The target was an Inovirus Gp2 family protein from Alcaligenaceae. Its binding site was a largely helical, arginine-rich surface with exposed hydrophobic side chains and an acidic patch at one end.

Target sequence: MLDSTHEPINPESSDPSRDIRAVRADQARCRRNGRAAQAFVDEMFDRRSRCLVLFLTVNYQKKHREDITLPTIQRHRDLFFRQIERASSGVLSEIDACLWRLEEGEDTGGLHLHLLIFYSGRYRGDVRIARSIGDHWVERTTRGWGDYYNSNANRSHYESRWGDGLGQVNRHDEQKREALTQFMTEYMSKATQVPSTRTNPHDRLFGIRRFF

Starting minibinder, 70 residues: SDEDELYDRFFAQFEELMERYSQARKAAGPNAAQSPEVQELLRQLDALFDEFDREYDRRFGRDSDDARRR

A model of the two together, with the target as the first chain:
């Protein structure tokens, strides 16, 4: 679903070639993001013999959701990444990299940020570590306004859709890496549930952050 | 800590602005995006984040995080 003020997909448009170009541009963007995601996974396992893979969805408490705007979540995202980048100790300091995707959806309660986190592979407690990271979003990034969903704590739901790609993933575990790759190329790199308040079609809804 | 104090001040200002924004948005109804009051409050929220970023960098950032130590 595309909502663009600069490249309108508008029912009143009389130029079907512009509609086709917008669709082609979106498809090309999704393919580029998918290639970037695949290259990133390969890079991580070229660098690390093991990663601890965490999947969090961060958002806001129900009482605040109507007041959260796209700029607000963008600024909280950037603050969160700054907190990771600058951490010298504690749970955030062991985050190696992250893919992120920003969405707005009715089922997940408004604006939210999906975070696929590549954490240090020397740790095994993925559920507890993901919870600690989510707690940081709530307590330190958003100061009580935030909330989160921990997919590592609810693995049967994740795995029914995407296979076994969370938790400990070894470099040579081809099955887990393939499941993880499919999740990233089929879900994280594609634009669905575009925020309804998006005014610039070039606002990034997907990205990759490296902290090494 | 000094970092906690900076966050506490930012949060207090953020919460105050968000409350004013919430009231202005509800008062403007469906045309909130065109409301000058709503637009001004969104600018103030953006400016608050910019001020926080500058102060954070001044206290904990750029001079002590020279490339040699990163």
């Amino acid at each position: 679903m595309l909502d663009s003020t600069h490249e309108p997909i508008n029912p009143e448009s009389s130029d079907p070639s512009r509609d086709i170009r917008a669709v082609r541009a979106d498809q090309a963007r999704c393919r580029r993001n998918g290639r970037a995601a695949q290259a990133f996974v390969d890079e991580m396992f070229d660098r690390r013999s093991r990663c601890l893979v965490l999947f969090l969805t961060v958002n806001y408490q129900k009482k605040h959701r109507e007041d959260i705007t796209l700029p607000t979540i963008q600024r909280h995202r950037d603050l969160f990444f700054r907190q990771i980048e600058r951490a010298s100790s504690g749970v955030l300091s062991e985050i190696d990299a992250c893919l992120w995707r920003l969405e707005e959806g009715e089922d997940t309660g408004g604006l939210h940020l999906h975070l696929l986190i590549f954490y240090s592979g020397r740790y095994r407690g993925d559920v507890r570590i993901a919870r600690s990271i989510g707690d940081h979003w709530v307590e330190r990034t958003t100061r009580g306004w935030g909330d989160y969903y921990n997919s590592n704590a609810n693995r049967s739901h994740y795995e029914s859709r995407w296979g076994d790609g969370l938790g400990q993933v070894n470099r040579h575990d081809e099955q887990k890496r393939e499941a993880l790759t499919q999740f990233m190329t089929e879900y994280m790199s594609k634009a669905t549930q575009v925020p309804s308040t998006r005014t610039n079609p070039h606002d990034r809804l997907f990205g990759i952050r490296r902290f090494f | 800590s000094d970092e906690d104090e900076l966050y506490d001040r930012f949060f207090a200002q953020f919460e105050e602005l968000m409350e004013r924004y919430s009231q202005a948005r509800k008062a403007a109804g469906p045309n909130a995006a065109q409301s000058p009051e709503v637009q001004e409050l969104l600018r103030q929220l953006d400016a608050l984040f910019d001020e926080f970023d500058r102060e954070y960098d001044r206290r904990f950032g750029r001079d002590s995080d020279d490339a040699r130590r990163r």

The binder's first helix ran from target R140 and R143, past W145, to the acidic E66 and D67. Its second helix lay along target R75, L79, R82 and R86. All structures here, and every gain, loss or lack of change, were computational estimates rather than measurements. Each step made one edit to the template, meaning the best binder up to that point.

## Step 1: M18E

Binder M18, in the first helix, rested against target D67 and W145. With glutamate there, the design ranked far worse. The binder adopted a different pose, in which E18 only grazed target T72 and R75. A carboxylate probably suited neither the tryptophan ring nor the like charge of D67.

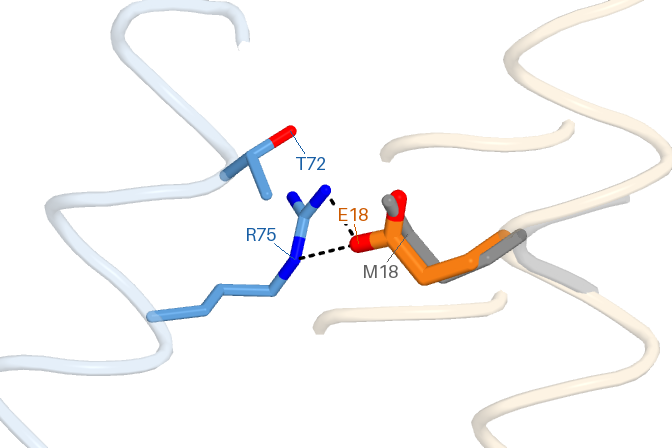
M18E is shown with target T72 and R75, with the old side chain gray, the new one orange and target residues blue. Each close-up shows one of several predicted models, with close polar atoms joined by dashes; the text goes by what most predictions agree on, which may be fewer bonds.

## Step 2: F49L

Leucine replaced binder F49, a second-helix residue that lay against target R75 and H76. The variant was predicted to bind more weakly. The pose shifted, with L49 meeting target L79 and R82, while the first helix lost its salt bridges to target R140 and R143. The smaller, branched side chain may have been unable to fill the ring's place.

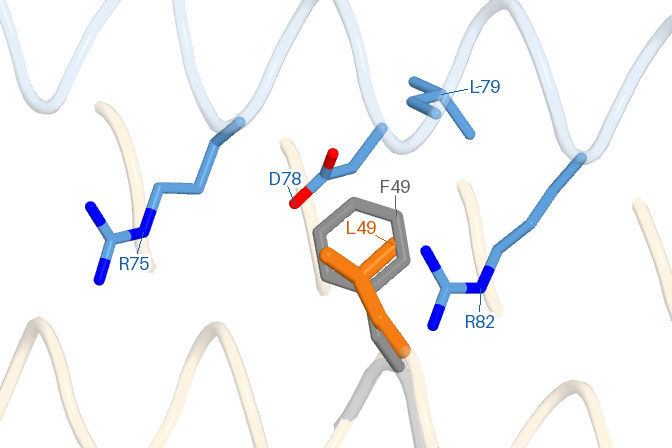
F49L is shown with target R75, D78, L79 and R82.

## Step 3: R25L

Binder R25 formed salt bridges with target E66 and D67. Exchanging it for leucine was predicted to be strongly deleterious. No reliable pose emerged, suggesting that charge pairing with the acidic patch helped anchor the first helix.

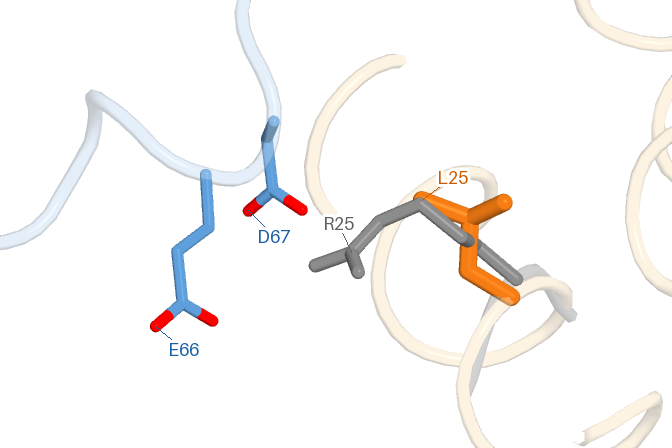
R25L is shown with target E66 and D67.

## Step 4: Y7Q

This edit put glutamine in place of binder Y7, which contacted target L79 and hydrogen-bonded to Q83. It was predicted to be neutral, and the template kept tyrosine. Q7 only brushed target Q83, R140 and R143, so the tyrosine's contacts appeared dispensable.

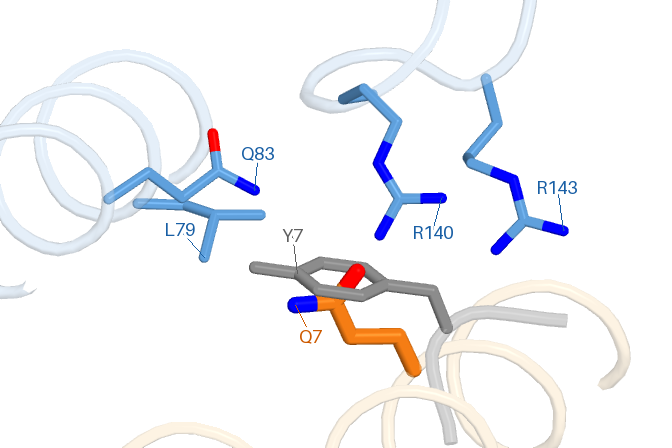
Y7Q is shown with target L79, Q83, R140 and R143.

## Step 5: F49N

Binder F49, the ring against target R75 and H76, became asparagine. The design ranked far worse and could not be placed on the target with confidence. Together with the leucine result, this pointed to a need for a large, flat, nonpolar side chain.

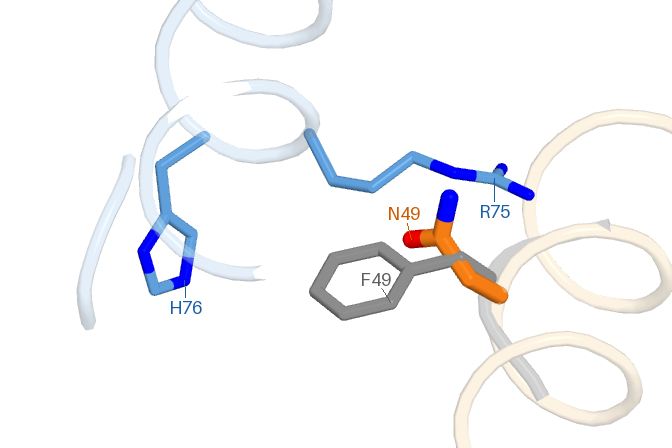
F49N is shown with target R75 and H76.

## Step 6: F14E

Glutamate was substituted for binder F14, which nestled among target T72, H76 and W145. This variant underperformed badly in silico, and its pose was left uncertain. The likely costs were lost aromatic packing and a charge forced into a sheltered spot.

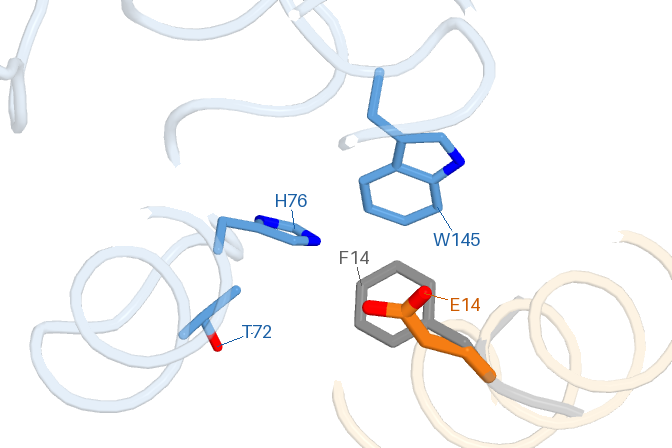
F14E is shown with target T72, H76 and W145.

## Step 7: Y7H

Histidine took the place of binder Y7, next to target L79 and Q83. The design was predicted to bind worse. H7 still touched L79 but lacked the hydrogen bond, and binder Y21, F52 and Y56 lost contact with target T69, L79 and R86, respectively. Since glutamine had given up that bond without penalty, these distant losses may have mattered more.

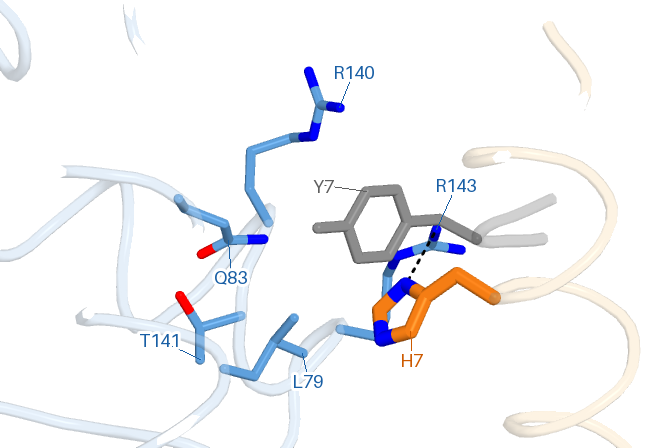
Y7H is shown with target L79, Q83, R140, T141 and R143.

## Step 8: Y7R

The same binder tyrosine, with its contacts to target L79 and Q83, was changed to arginine. Predicted binding was much weaker, with no dependable pose. Repulsion from nearby target R140 and R143 was a plausible cause.

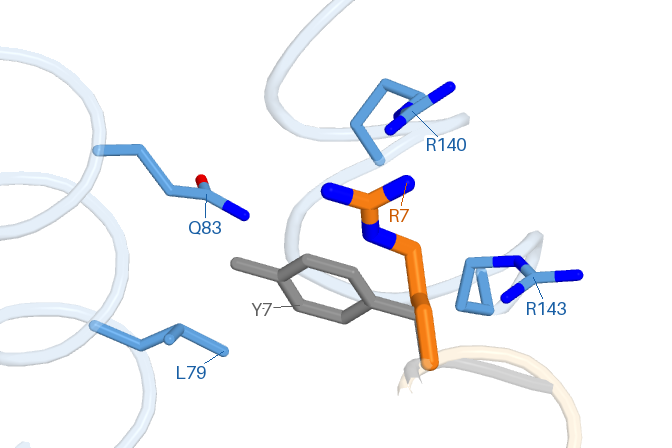
Y7R is shown with target L79, Q83, R140 and R143.

## Step 9: D63V

Binder D63, in the loop after the second helix, had no lasting contact with the target. With valine there, the design ranked better and became the template. The pose shifted, and V63 settled against target R86. Valine probably offered a nonpolar surface to the hydrocarbon part of that arginine.

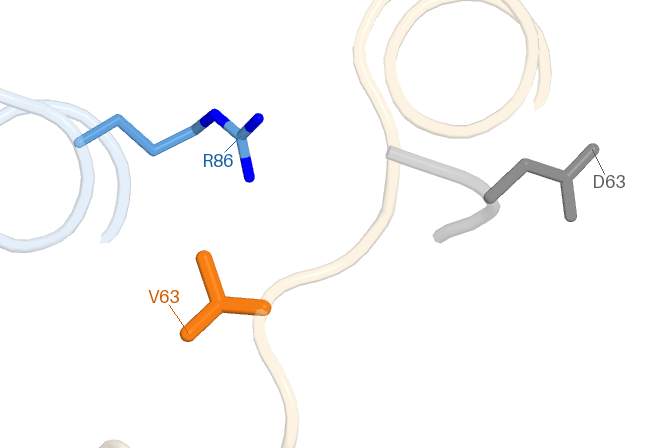
D63V is shown with target R86.

## Step 10: D57L

Leucine replaced binder D57, a second-helix salt-bridge partner of target R82. The edit was predicted to be highly deleterious. The binder moved to another pose, where L57 found no steady partner. The charge pair had probably helped hold this helix in register.

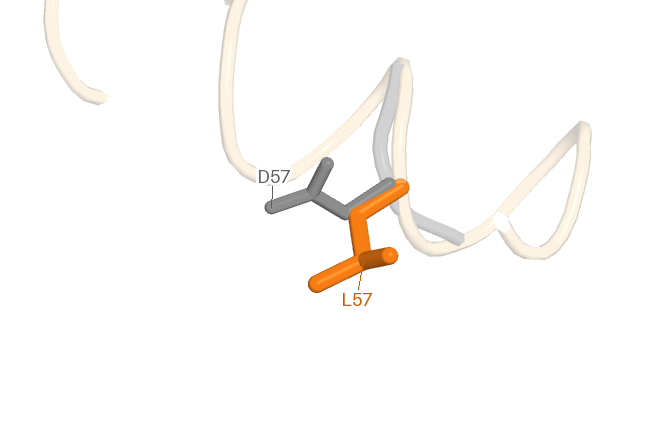
D57L is shown with no target residue near enough to be drawn.

## Step 11: Y7E

In the current template, binder Y7 leaned on target L79 without the hydrogen bond to Q83. A glutamate in its place underperformed in silico. E7 nevertheless hydrogen-bonded to target Q83 and formed a salt bridge with R143, so the contacts did not explain the result. The cost of stripping water from the carboxylate may have outweighed them.

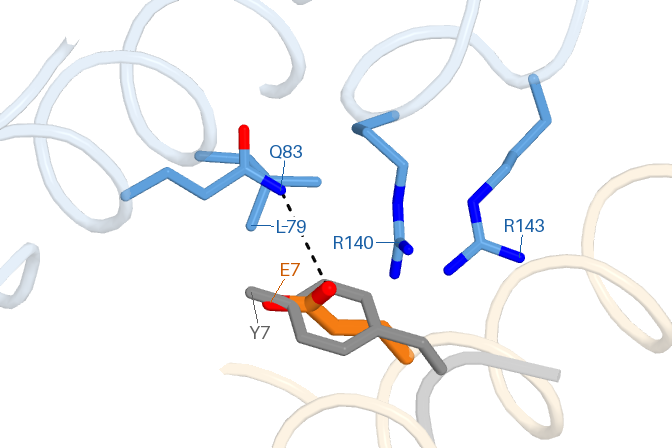
Y7E is shown with target L79, Q83, R140 and R143.

## Step 12: Y7R

Arginine again replaced binder Y7 beside target L79, this time with V63 present. The variant ranked far worse than the template. Once more no trustworthy pose was found, consistent with a positive charge being unwelcome near target R140 and R143.

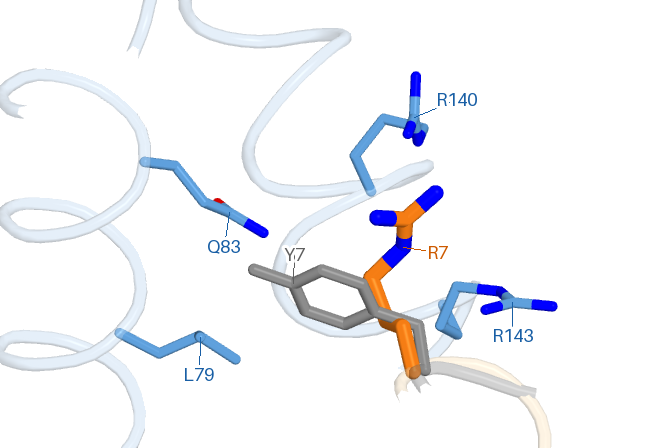
Y7R is shown with target L79, Q83, R140 and R143.

## Step 13: D50W

Binder D50, which paired with target R75 from the second helix, became tryptophan. The design was predicted to bind much more weakly. W50 made no persistent contact, so the edit apparently gave up a useful salt bridge and gained no packing in return.

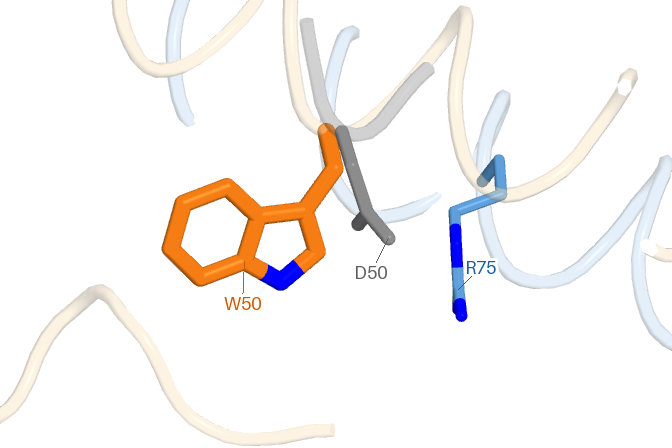
D50W is shown with target R75.

## Step 14: D8E

This edit lengthened binder D8, a salt-bridge partner of target R143, by one methylene. The variant outperformed the template in silico and was carried forward. E8 kept the salt bridge, and binder Y7 regained its hydrogen bond to target Q83. The extra reach may have let both interactions form at once.

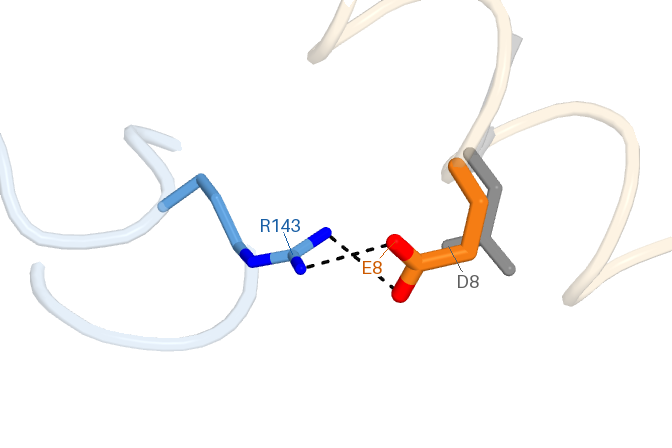
D8E is shown with target R143.

## Step 15: D46L

Binder D46, another salt-bridge partner of target R75, was changed to leucine. The design was predicted to bind more tightly, and the edit joined the template. L46 packed against target P71 and R75. Elsewhere, binder D4 and D53 lost their salt bridges to target R140 and R75, respectively, and binder F14 lost touch with target T72. The new nonpolar contact seemingly outweighed these losses, perhaps because binder D50 still balanced the charge of R75.

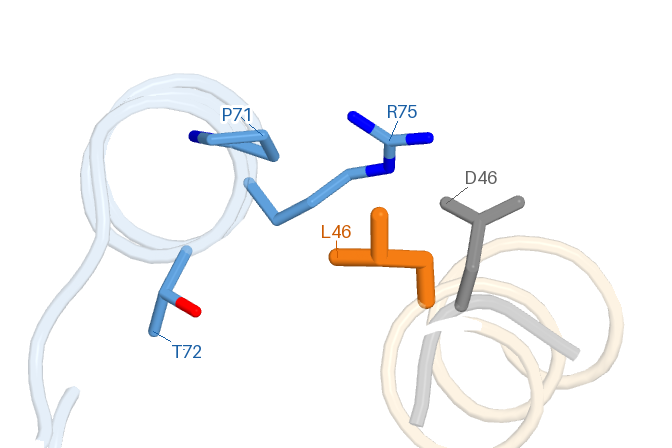
D46L is shown with target P71, T72 and R75.

## Step 16: A67G

Glycine replaced binder A67, a tail residue in faint contact with target F212. The design ranked about the same, and the edit was not kept. G67 skimmed target F211, while binder R68 gained hydrogen bonds to the backbone of target L92 and S93. Such contacts from a probably flexible tail seemed to add little.

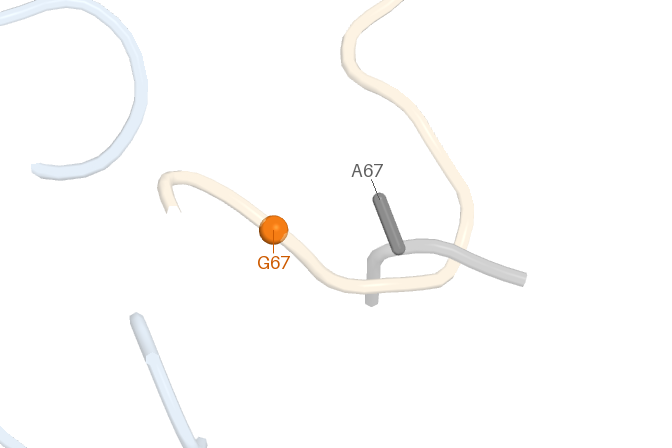
A67G is shown with no target residue near enough to be drawn.

## The resulting design and what the predictions favored

The best design carried D8E, D46L and D63V. It ranked far better than the start, and its interface was modelled with confidence.

Final sequence: SDEDELYERFFAQFEELMERYSQARKAAGPNAAQSPEVQELLRQLLALFDEFDREYDRRFGRVSDDARRR

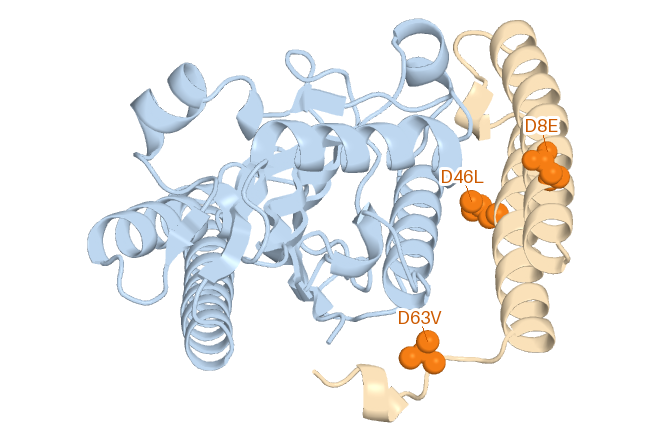
The whole final complex is shown with the target pale blue, the binder pale orange and the side chains from D8E, D46L and D63V as orange spheres.

The predictions favored a nonpolar core, with binder F14 and M18 against target W145 and the F49 ring against target R75 and H76. Binder F11, F52 and Y56 extended this packing but were never edited. Around the core, the predictions favored complementary charges: binder R25 for target E66 and D67, and acids at binder positions 8, 50 and 57 for target R143, R75 and R82, respectively, with glutamate preferred at 8. Aliphatic side chains did well at the edges, with binder L46 on target P71 and R75, and binder V63, which finally rested on target E85.

Binder position 7 was best served by tyrosine or glutamine, while histidine, glutamate and especially arginine were disfavored. The predictions also argued against acids at 14 or 18, smaller side chains at 49, and hydrophobic replacements for the charged residues at 25, 50 and 57.